# Tuning an antibody against Sulfobacillus glutamate decarboxylase

The antibody covers a patch of strands and neighboring loops on its target, glutamate decarboxylase from Sulfobacillus. This surface mixes small hydrophobic side chains with acidic and basic ones.

Target sequence, possibly a single domain: MWTVVYIAPTKAIAERVQALLEQESFLVTLKIVELDENDRGTIEVQVPEGEAEEATELIAEHLGRLR

Starting antibody Fv: VH: EVQLLESGPELVRLGASVKVSCKASGYTFTDDAMYWVKQSHGKSLEWIGYIDPSNDDTSYNQKFKGKATLTVDKSSSTAFMHLNSLTSEDSAVYYCARGKYDPYGLPTLDYWGQGTSVTVSS VL: DIVMTQAAPSVPVTPGESVSISCRSSKSLLTSSKFLFLYWFLQRPGQSPQLLIYRASNRASGVPDRFSGSGSGTAFTLRISKVEAEDVGVYYCMQSLQLPLTFGGGTKLDVK

The predicted pose of the binder on its target:
């Protein structure tokens, strides 16, 4: 099952988080919940449930660069 | 510990501009976005916009585009909101609020400044 | 824009009683992943707003456990058990699912 590990405010940030995770061999799905005409809104970054804790830790280590 | 200290009350003329400051302390200024909120007398709260101090990224409520400009000075840990072409509709209390990110990256608006009263007079 | 509606502009209460404050959104604030994009704030007289609840049910740091948030979808409730005199003020809900961020009109808690 897929689990949300990050909620990005833009498509660009969501893609940066996705790239970071995929570099470390995580499976990643982006789910767009809301986007306005400026690509701002709510995008869920999801990984398989069994990888969520490790993915969350990786994101936290790189948080400043991803925004 | 966390504190957001806003500049003092402003009495300004129609058509003038005002710059409100919000000095942050007690946390790393670049870690969290700064939100700005308007409260007109007797009315609810309206979101103006936010600025991310780490990269100067801004987002504005369309209602305030062209009216408000958000900036930061990282060296002084201070956020600024500039309001131009003031009218009586701009008379309000203006708050800054820290958008502390929770573990999922969502803002919480967990600390607010004390508010800056702006009064536009003819 | 998501419209946030607080139907009751005020609610009278006696200290020691419990009260509920309602908030409705014009669009569901629940994602398929079970996240709720709803917040509650208290603005005491003469003060700035104070965060009480985030993600519908999580208390902010320092908020007493007599405050609890519940609800899902488009309907949300803030419950205050055993109301104290210091709980006087205006309670606002807010959504963060969609920009612009929008607030409810407020519900004044009139503590006798």
């Amino acid at each position: 099952m897929w689990t949300v590990v990050y909620i990005a405010p833009t498509k660009a940030i969501a893609e940066r988080v996705q790239a970071l995770l995929e570099q470390e061999s995580f499976l990643v799905t982006l789910k767009i919940v809301e986007l306005d005409e400026n690509d701002r809104g709510t995008i869920e970054v999801q990984v398989p449930e069994g990888e969520a804790e490790e993915a969350t830790e990786l994101i936290a280590e790189h948080l400043g660069r991803l925004r | 510990e966390v504190q957001l200290l806003e500049s003092g009350p402003e009495l300004v003329r129609l058509g003038a501009s005002v710059k409100v400051s919000c000095k942050a302390s007690g946390y790393t200024f670049t870690d969290d976005a700064m939100y700005w909120v308007k409260q007109s007398h007797g009315k609810s709260l309206e979101w103006i916009g936010y600025i991310d101090p780490s990269n100067d990224d801004t987002s504005y409520n369309q209602k305030f585009k062209g009216k408000a400009t958000l900036t930061v000075d990282k060296s002084s840990s201070t956020a600024f909101m500039h309001l131009n072409s003031l009218t009586s509709e701009d008379s309000a209390v203006y708050y800054c609020a820290r958008g502390k990110y929770d573990p999922y990256g969502l803002p919480t608006l967990d600390y607010w400044g004390q508010g800056t009263s702006v009064t536009v007079s003819s | 824009d998501i419209v946030m509606t607080q139907a009751a502009p005020s609610v009278p209460v006696t200290p020691g009683e419990s009260v509920s404050i309602s908030c409705r959104s014009s669009k569901s604030l629940l994602t398929s992943s079970k996240f709720l994009f709803l917040y509650w704030f208290l603005q005491r007289p003469g003060q700035s707003p104070q965060l009480l609840i985030y993600r519908a049910s999580n208390r902010a740091s320092g908020v007493p456990d007599r405050f609890s948030g519940s609800g899902s979808g488009t309907a949300f409730t803030l419950r205050i058990s055993k109301v104290e005199a210091e709980d006087v003020g205006v309670y606002y809900c807010m959504q963060s699912l969609q920009l612009p961020l929008t607030f409810g009109g407020g519900t004044k808690l009139d503590v006798k």

Residues are numbered sequentially along each chain, not by an antibody convention. Every structure and outcome here is computed, not measured. Each trial modifies the working design, the best so far, and is compared with it.

## Trial 1

What do heavy-chain T58->Y and Y104->W do alongside light-chain L97->V?

Prediction: The variant underperforms in silico and is dropped. In the working design, heavy-chain T58, heavy-chain Y104 and light-chain L97 hydrogen-bond through their backbones to target R40, I7 and T42, respectively. Reshaping their side chains might displace those bonds, but the variant has no reliable pose to confirm this.

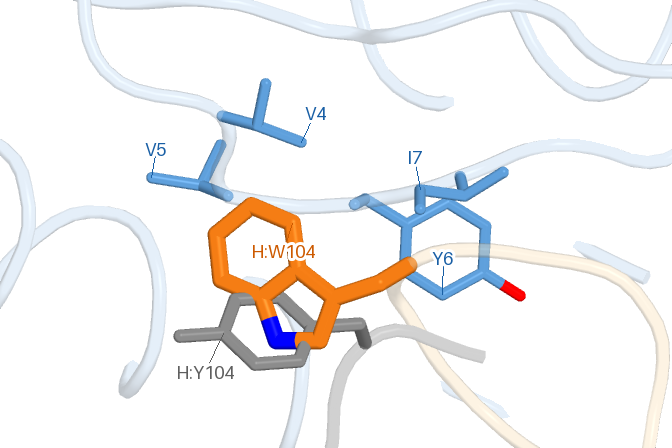
Heavy-chain Y104->W overlaid on the earlier pose, with the old side chain gray, the new one orange and target V4 through I7 blue. The close-ups each come from a single predicted structure, whose polar contacts are dashed; the discussion ignores those that don't recur across predictions.

## Trial 2

How does heavy-chain Y101->W fare with light-chain L97->I?

Prediction: The pair is computed to be unfavorable, so neither swap stays. Heavy-chain Y101 rests against target R67, and light-chain L97 against target E34 and T42. A larger ring or a shifted branch could fit less well, though the new contacts are uncertain.

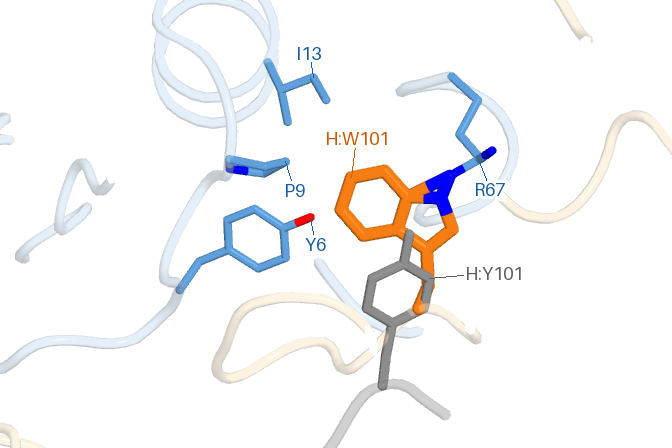
Heavy-chain Y101->W with target Y6, P9, I13 and R67.

## Trial 3

What follows from heavy-chain T30->S and Y104->P plus light-chain S32->G?

Prediction: Predicted binding is reduced, and the working design stands. Heavy-chain Y104 shares a backbone hydrogen bond with target I7, which proline, rigid and lacking an amide hydrogen, could disturb. Glycine removes the hydroxyl of light-chain S32, a hydrogen-bond partner of target K31. Without a dependable pose, both explanations are tentative.

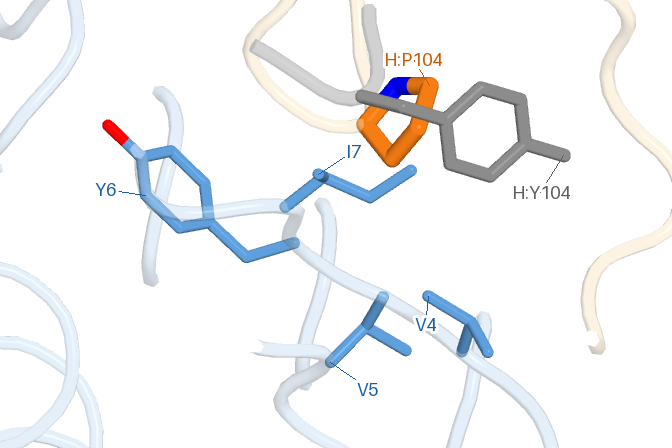
Heavy-chain Y104->P with target V4 through I7.

## Trial 4

What happens with heavy-chain S54->L plus light-chain K27->R and S33->Q?

Prediction: The variant outperforms in silico and becomes the working design. Heavy-chain L54 lies against target R67, which serine only grazes; leucine plausibly suits the arginine's hydrocarbon stem. Light-chain R27 keeps the salt bridge to target E34. Light-chain Q33 trades hydrogen bonds to target E44 and Q46 for packing against both and V4.

Elsewhere, heavy-chain D52 gains a salt bridge to target R67, and light-chain Q98 a hydrogen bond to target E34. No single swap can be credited.

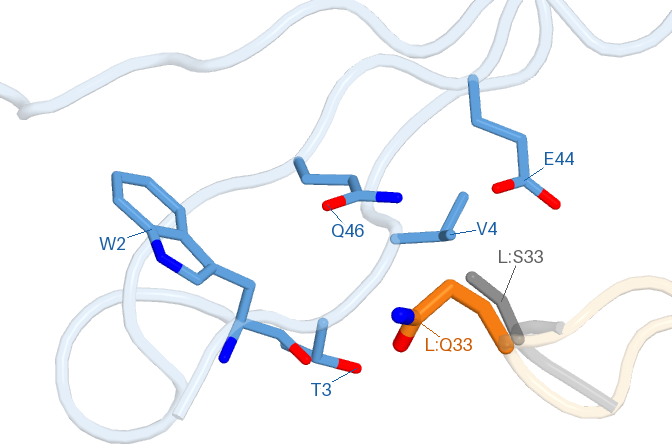
Light-chain S33->Q with target V4, E44 and Q46.

## Trial 5

How do heavy-chain D57->E, T58->S and Y104->L affect the design?

Prediction: This is a poorer predicted binder and is set aside. Heavy-chain D57 and T58 hold target R40 by a salt bridge and a backbone hydrogen bond, while heavy-chain Y104 meets target V5 and I7. Glutamate's extra length or the lost aromatic ring may matter, but the variant cannot be placed with confidence.

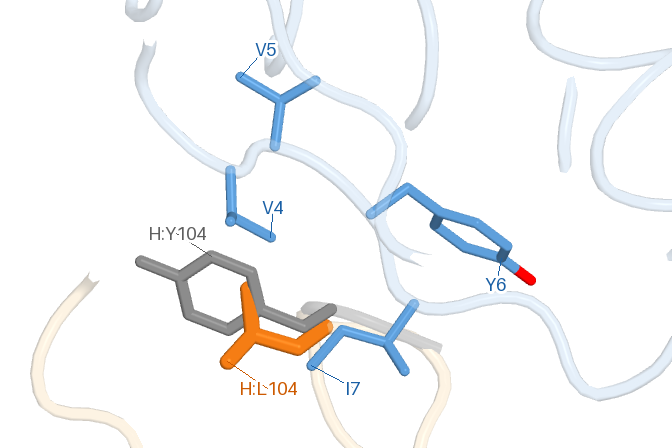
Heavy-chain Y104->L with target V4 through I7.

## Trial 6

What about heavy-chain T30->P and D57->S with light-chain F37->Y?

Prediction: The combination is inferior by the score and is not kept. Its pose is unresolved, leaving several possible causes. Serine lacks the charge that pairs heavy-chain D57 with target R40. Proline may distort the backbone bond from heavy-chain T30 to target R67. Tyrosine adds a hydroxyl where light-chain F37 meets target I7 and T42.

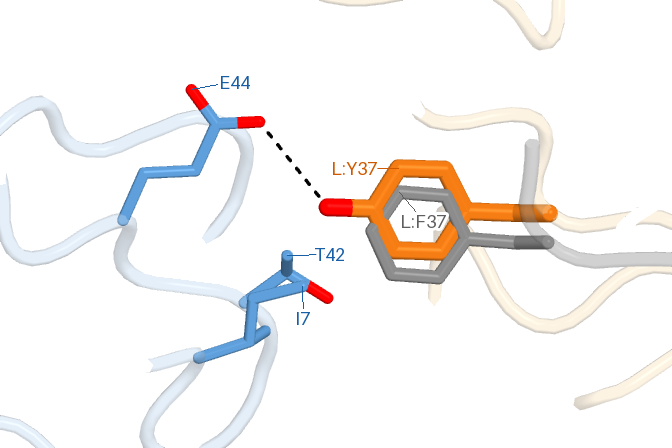
Light-chain F37->Y with target I7, T42 and E44.

## Trial 7

What comes of heavy-chain L54->I plus light-chain R27->L and S96->D?

Prediction: Predicted binding is sharply reduced, and the swaps are discarded. Leucine cannot reproduce the salt bridge from light-chain R27 to target E34. Aspartate puts a charge where light-chain S96 brushes target T42, and isoleucine reshapes the side chain facing target R67. No trustworthy pose shows which matters.

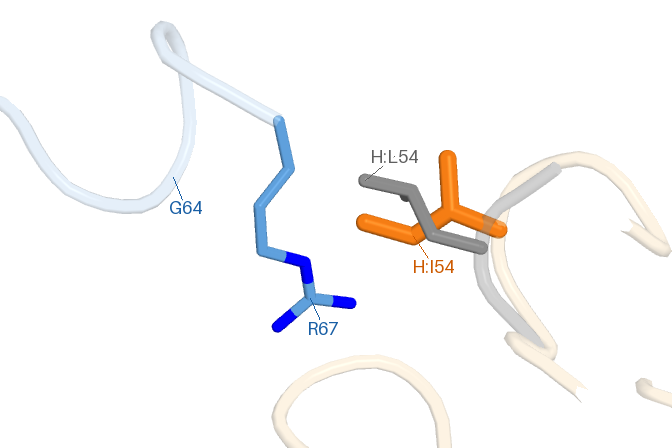
Heavy-chain L54->I overlaid on the earlier pose, with target G64 and R67.

## Trial 8

What does light-chain L97->I do alone?

Prediction: The swap is computed to be unfavorable, so leucine stays. Light-chain L97 nestles against target E34 and T42, with a backbone hydrogen bond to the latter. Isoleucine branches closer to the backbone, as does the valine of trial 1, and may crowd this arrangement. Its own contacts remain undetermined.

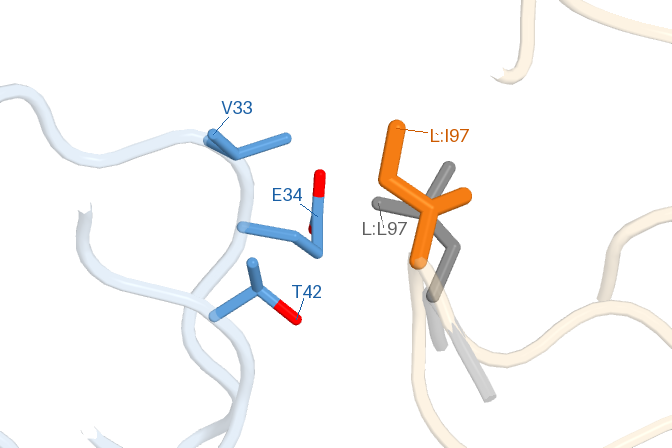
Light-chain L97->I with target V33, E34 and T42.

## Trial 9

How does the design respond to heavy-chain D57->W and light-chain T31->N?

Prediction: It underperforms in silico by a wide margin, and both swaps are dropped. Tryptophan puts uncharged bulk where heavy-chain D57 pairs with target R40. Asparagine may not match light-chain T31, which touches target V33 and hydrogen-bonds to target E44. The variant's placement is too uncertain to check either idea.

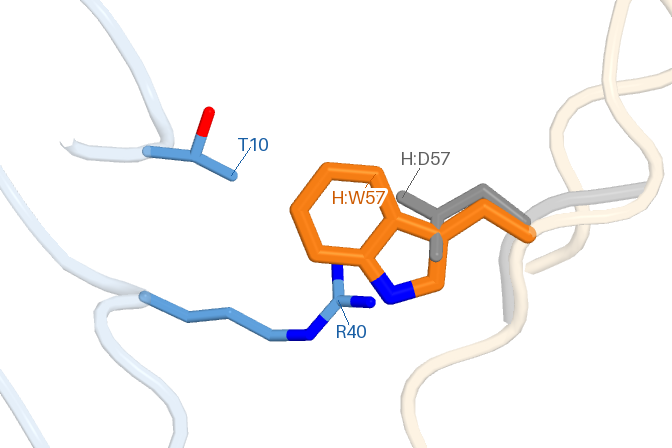
Heavy-chain D57->W overlaid on the earlier pose, with target T10 and R40.

## Trial 10

What does heavy-chain Y101->E do alone?

Prediction: Predicted binding is improved, and the swap joins the working design. The tyrosine leans on target R67, whereas glutamate only skims target Y6 and L63, so local contacts do not explain the gain. The benefit may be indirect: heavy-chain Y104 now settles against target I7, and light-chain Q98 against target E34.

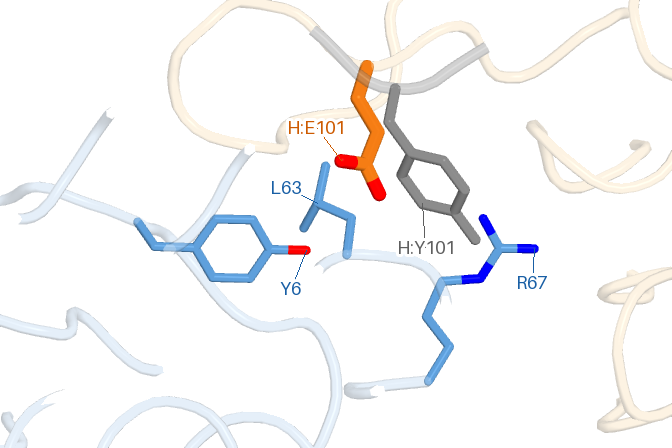
Heavy-chain Y101->E with target Y6, L63 and R67.

## Trial 11

What is the effect of light-chain R27->K and L101->H?

Prediction: The pair is superior by the score and is carried forward. Lysine, like arginine, forms a salt bridge with target E34. Light-chain position 101 has no lasting target contact before or after. The contacts leave this improvement unexplained.

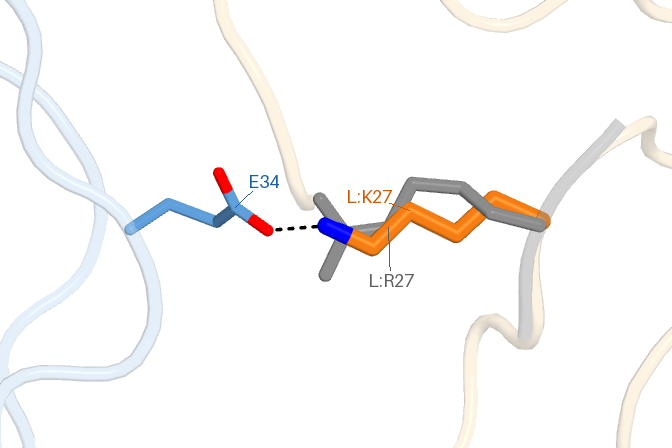
Light-chain R27->K with target E34.

## Trial 12

How does light-chain L97->R fare?

Prediction: It gives a poorer predicted binder, and leucine remains. Arginine keeps the backbone bond to target T42 but lies against target V33 instead of E34 and T42. Heavy-chain Y50 and S59 lose their contacts with target R40, and heavy-chain Y104 shifts its packing from target I7 to V5. The long, charged side chain may nudge the whole interface.

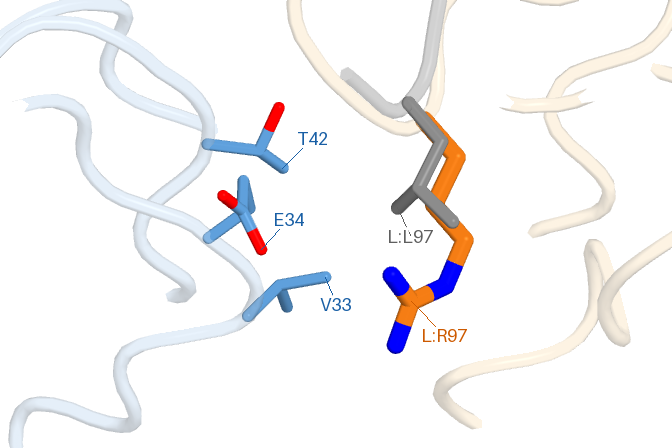
Light-chain L97->R with target V33, E34 and T42.

## Trial 13

What happens with heavy-chain P103->I and P107->A plus light-chain Q33->S?

Prediction: The set is computed to be favorable and enters the working design. Light-chain S33 recovers its hydrogen bonds to target E44 and Q46, replacing glutamine's packing. Heavy-chain position 103 still only grazes target V5, and heavy-chain position 107 still lacks a steady contact. The restored bonds or a less constrained loop may help; this trial cannot separate them.

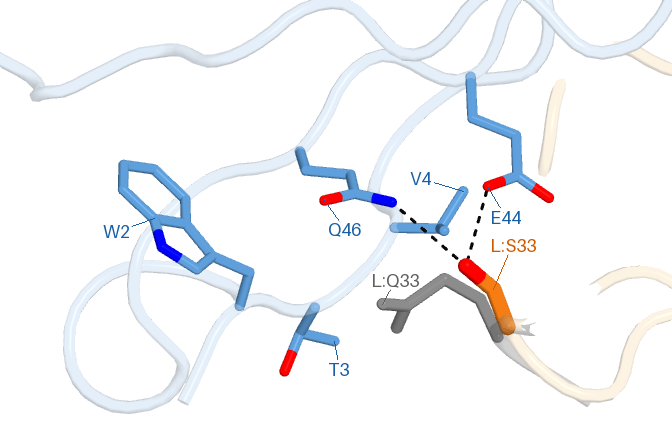
Light-chain Q33->S with target V4, E44 and Q46.

## Trial 14

What follows from heavy-chain Y104->A with light-chain K27->R and F37->N?

Prediction: The variant is far inferior by the score and is discarded. Heavy-chain Y104 and light-chain F37 both press against target I7, so removing both rings probably uncovers that hydrophobic side chain. Arginine at light-chain position 27 appears in earlier working designs and seems a less likely cause. There is no reliable pose to settle this.

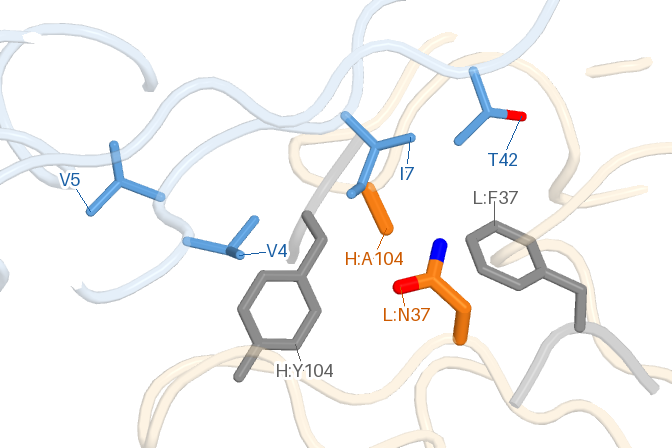
Heavy-chain Y104->A and light-chain F37->N with target V4, V5, I7 and T42.

## Trial 15

How do light-chain S32->D, F35->I and A56->G affect the design?

Prediction: They yield a better predicted binder, and all are kept. Light-chain D32 forms a salt bridge with target K31 where serine offers a hydrogen bond. Light-chain I35 covers target V4 and I7, as phenylalanine does, and light-chain position 56 has no persistent contact either way. The charge pairing is a plausible contributor, though it is not tested alone.

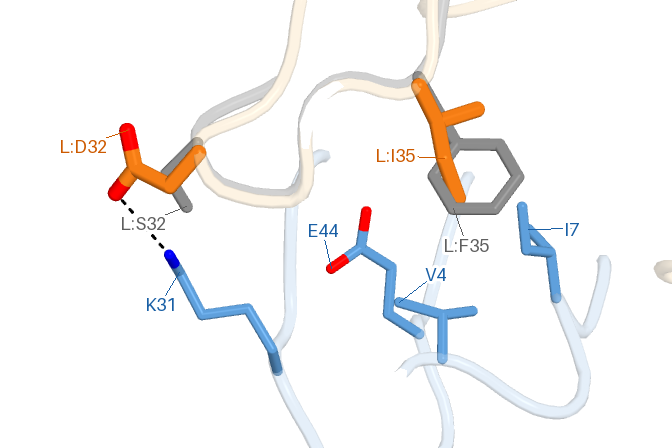
Light-chain F35->I and S32->D with target V4, I7, K31 and E44.

## The resulting design

The working design after trial 15 is the best overall. It far outperforms the start in silico, and its interface is modelled with confidence.

Final sequence: VH: EVQLLESGPELVRLGASVKVSCKASGYTFTDDAMYWVKQSHGKSLEWIGYIDPLNDDTSYNQKFKGKATLTVDKSSSTAFMHLNSLTSEDSAVYYCARGKEDIYGLATLDYWGQGTSVTVSS VL: DIVMTQAAPSVPVTPGESVSISCRSSKSLLTDSKILFLYWFLQRPGQSPQLLIYRGSNRASGVPDRFSGSGSGTAFTLRISKVEAEDVGVYYCMQSLQLPHTFGGGTKLDVK

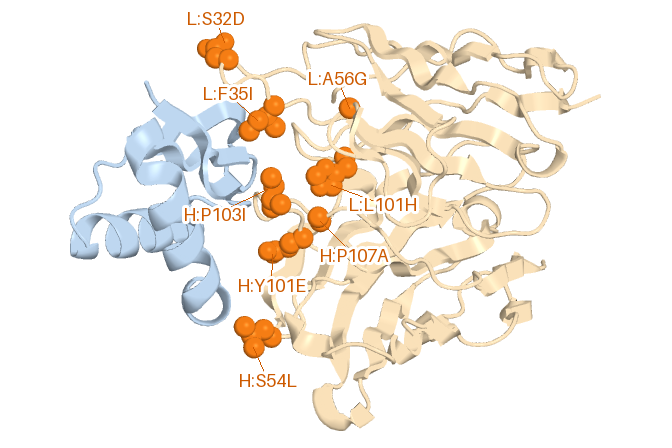
The final complex, with the target pale blue, the binder pale orange and side chains that differ from the start as orange spheres.

## What this target wants from a binder

The predictions favor hydrophobic cover over target V4 and I7, supplied by heavy-chain Y104 and L106 and light-chain I35 and F37. At light-chain position 35, an aromatic ring appears optional.

Around that patch, they favor opposite charges: heavy-chain D57 for target R40, heavy-chain D52 for target R67, light-chain K27 for target E34, and light-chain D32 for target K31. Heavy-chain Y50 and L54 add support at target R40 and R67, respectively. Small hydroxyl side chains at light-chain T31 and S33 suit target E44 and Q46.

The clearest thing to avoid is replacing light-chain L97, since isoleucine and arginine each reduce predicted binding alone. Every variant altering heavy-chain D57, heavy-chain Y104 or light-chain F37 also underperforms in silico, though always alongside other swaps. At heavy-chain position 101, by contrast, the predictions favor glutamate over tyrosine despite its lighter contact with the target.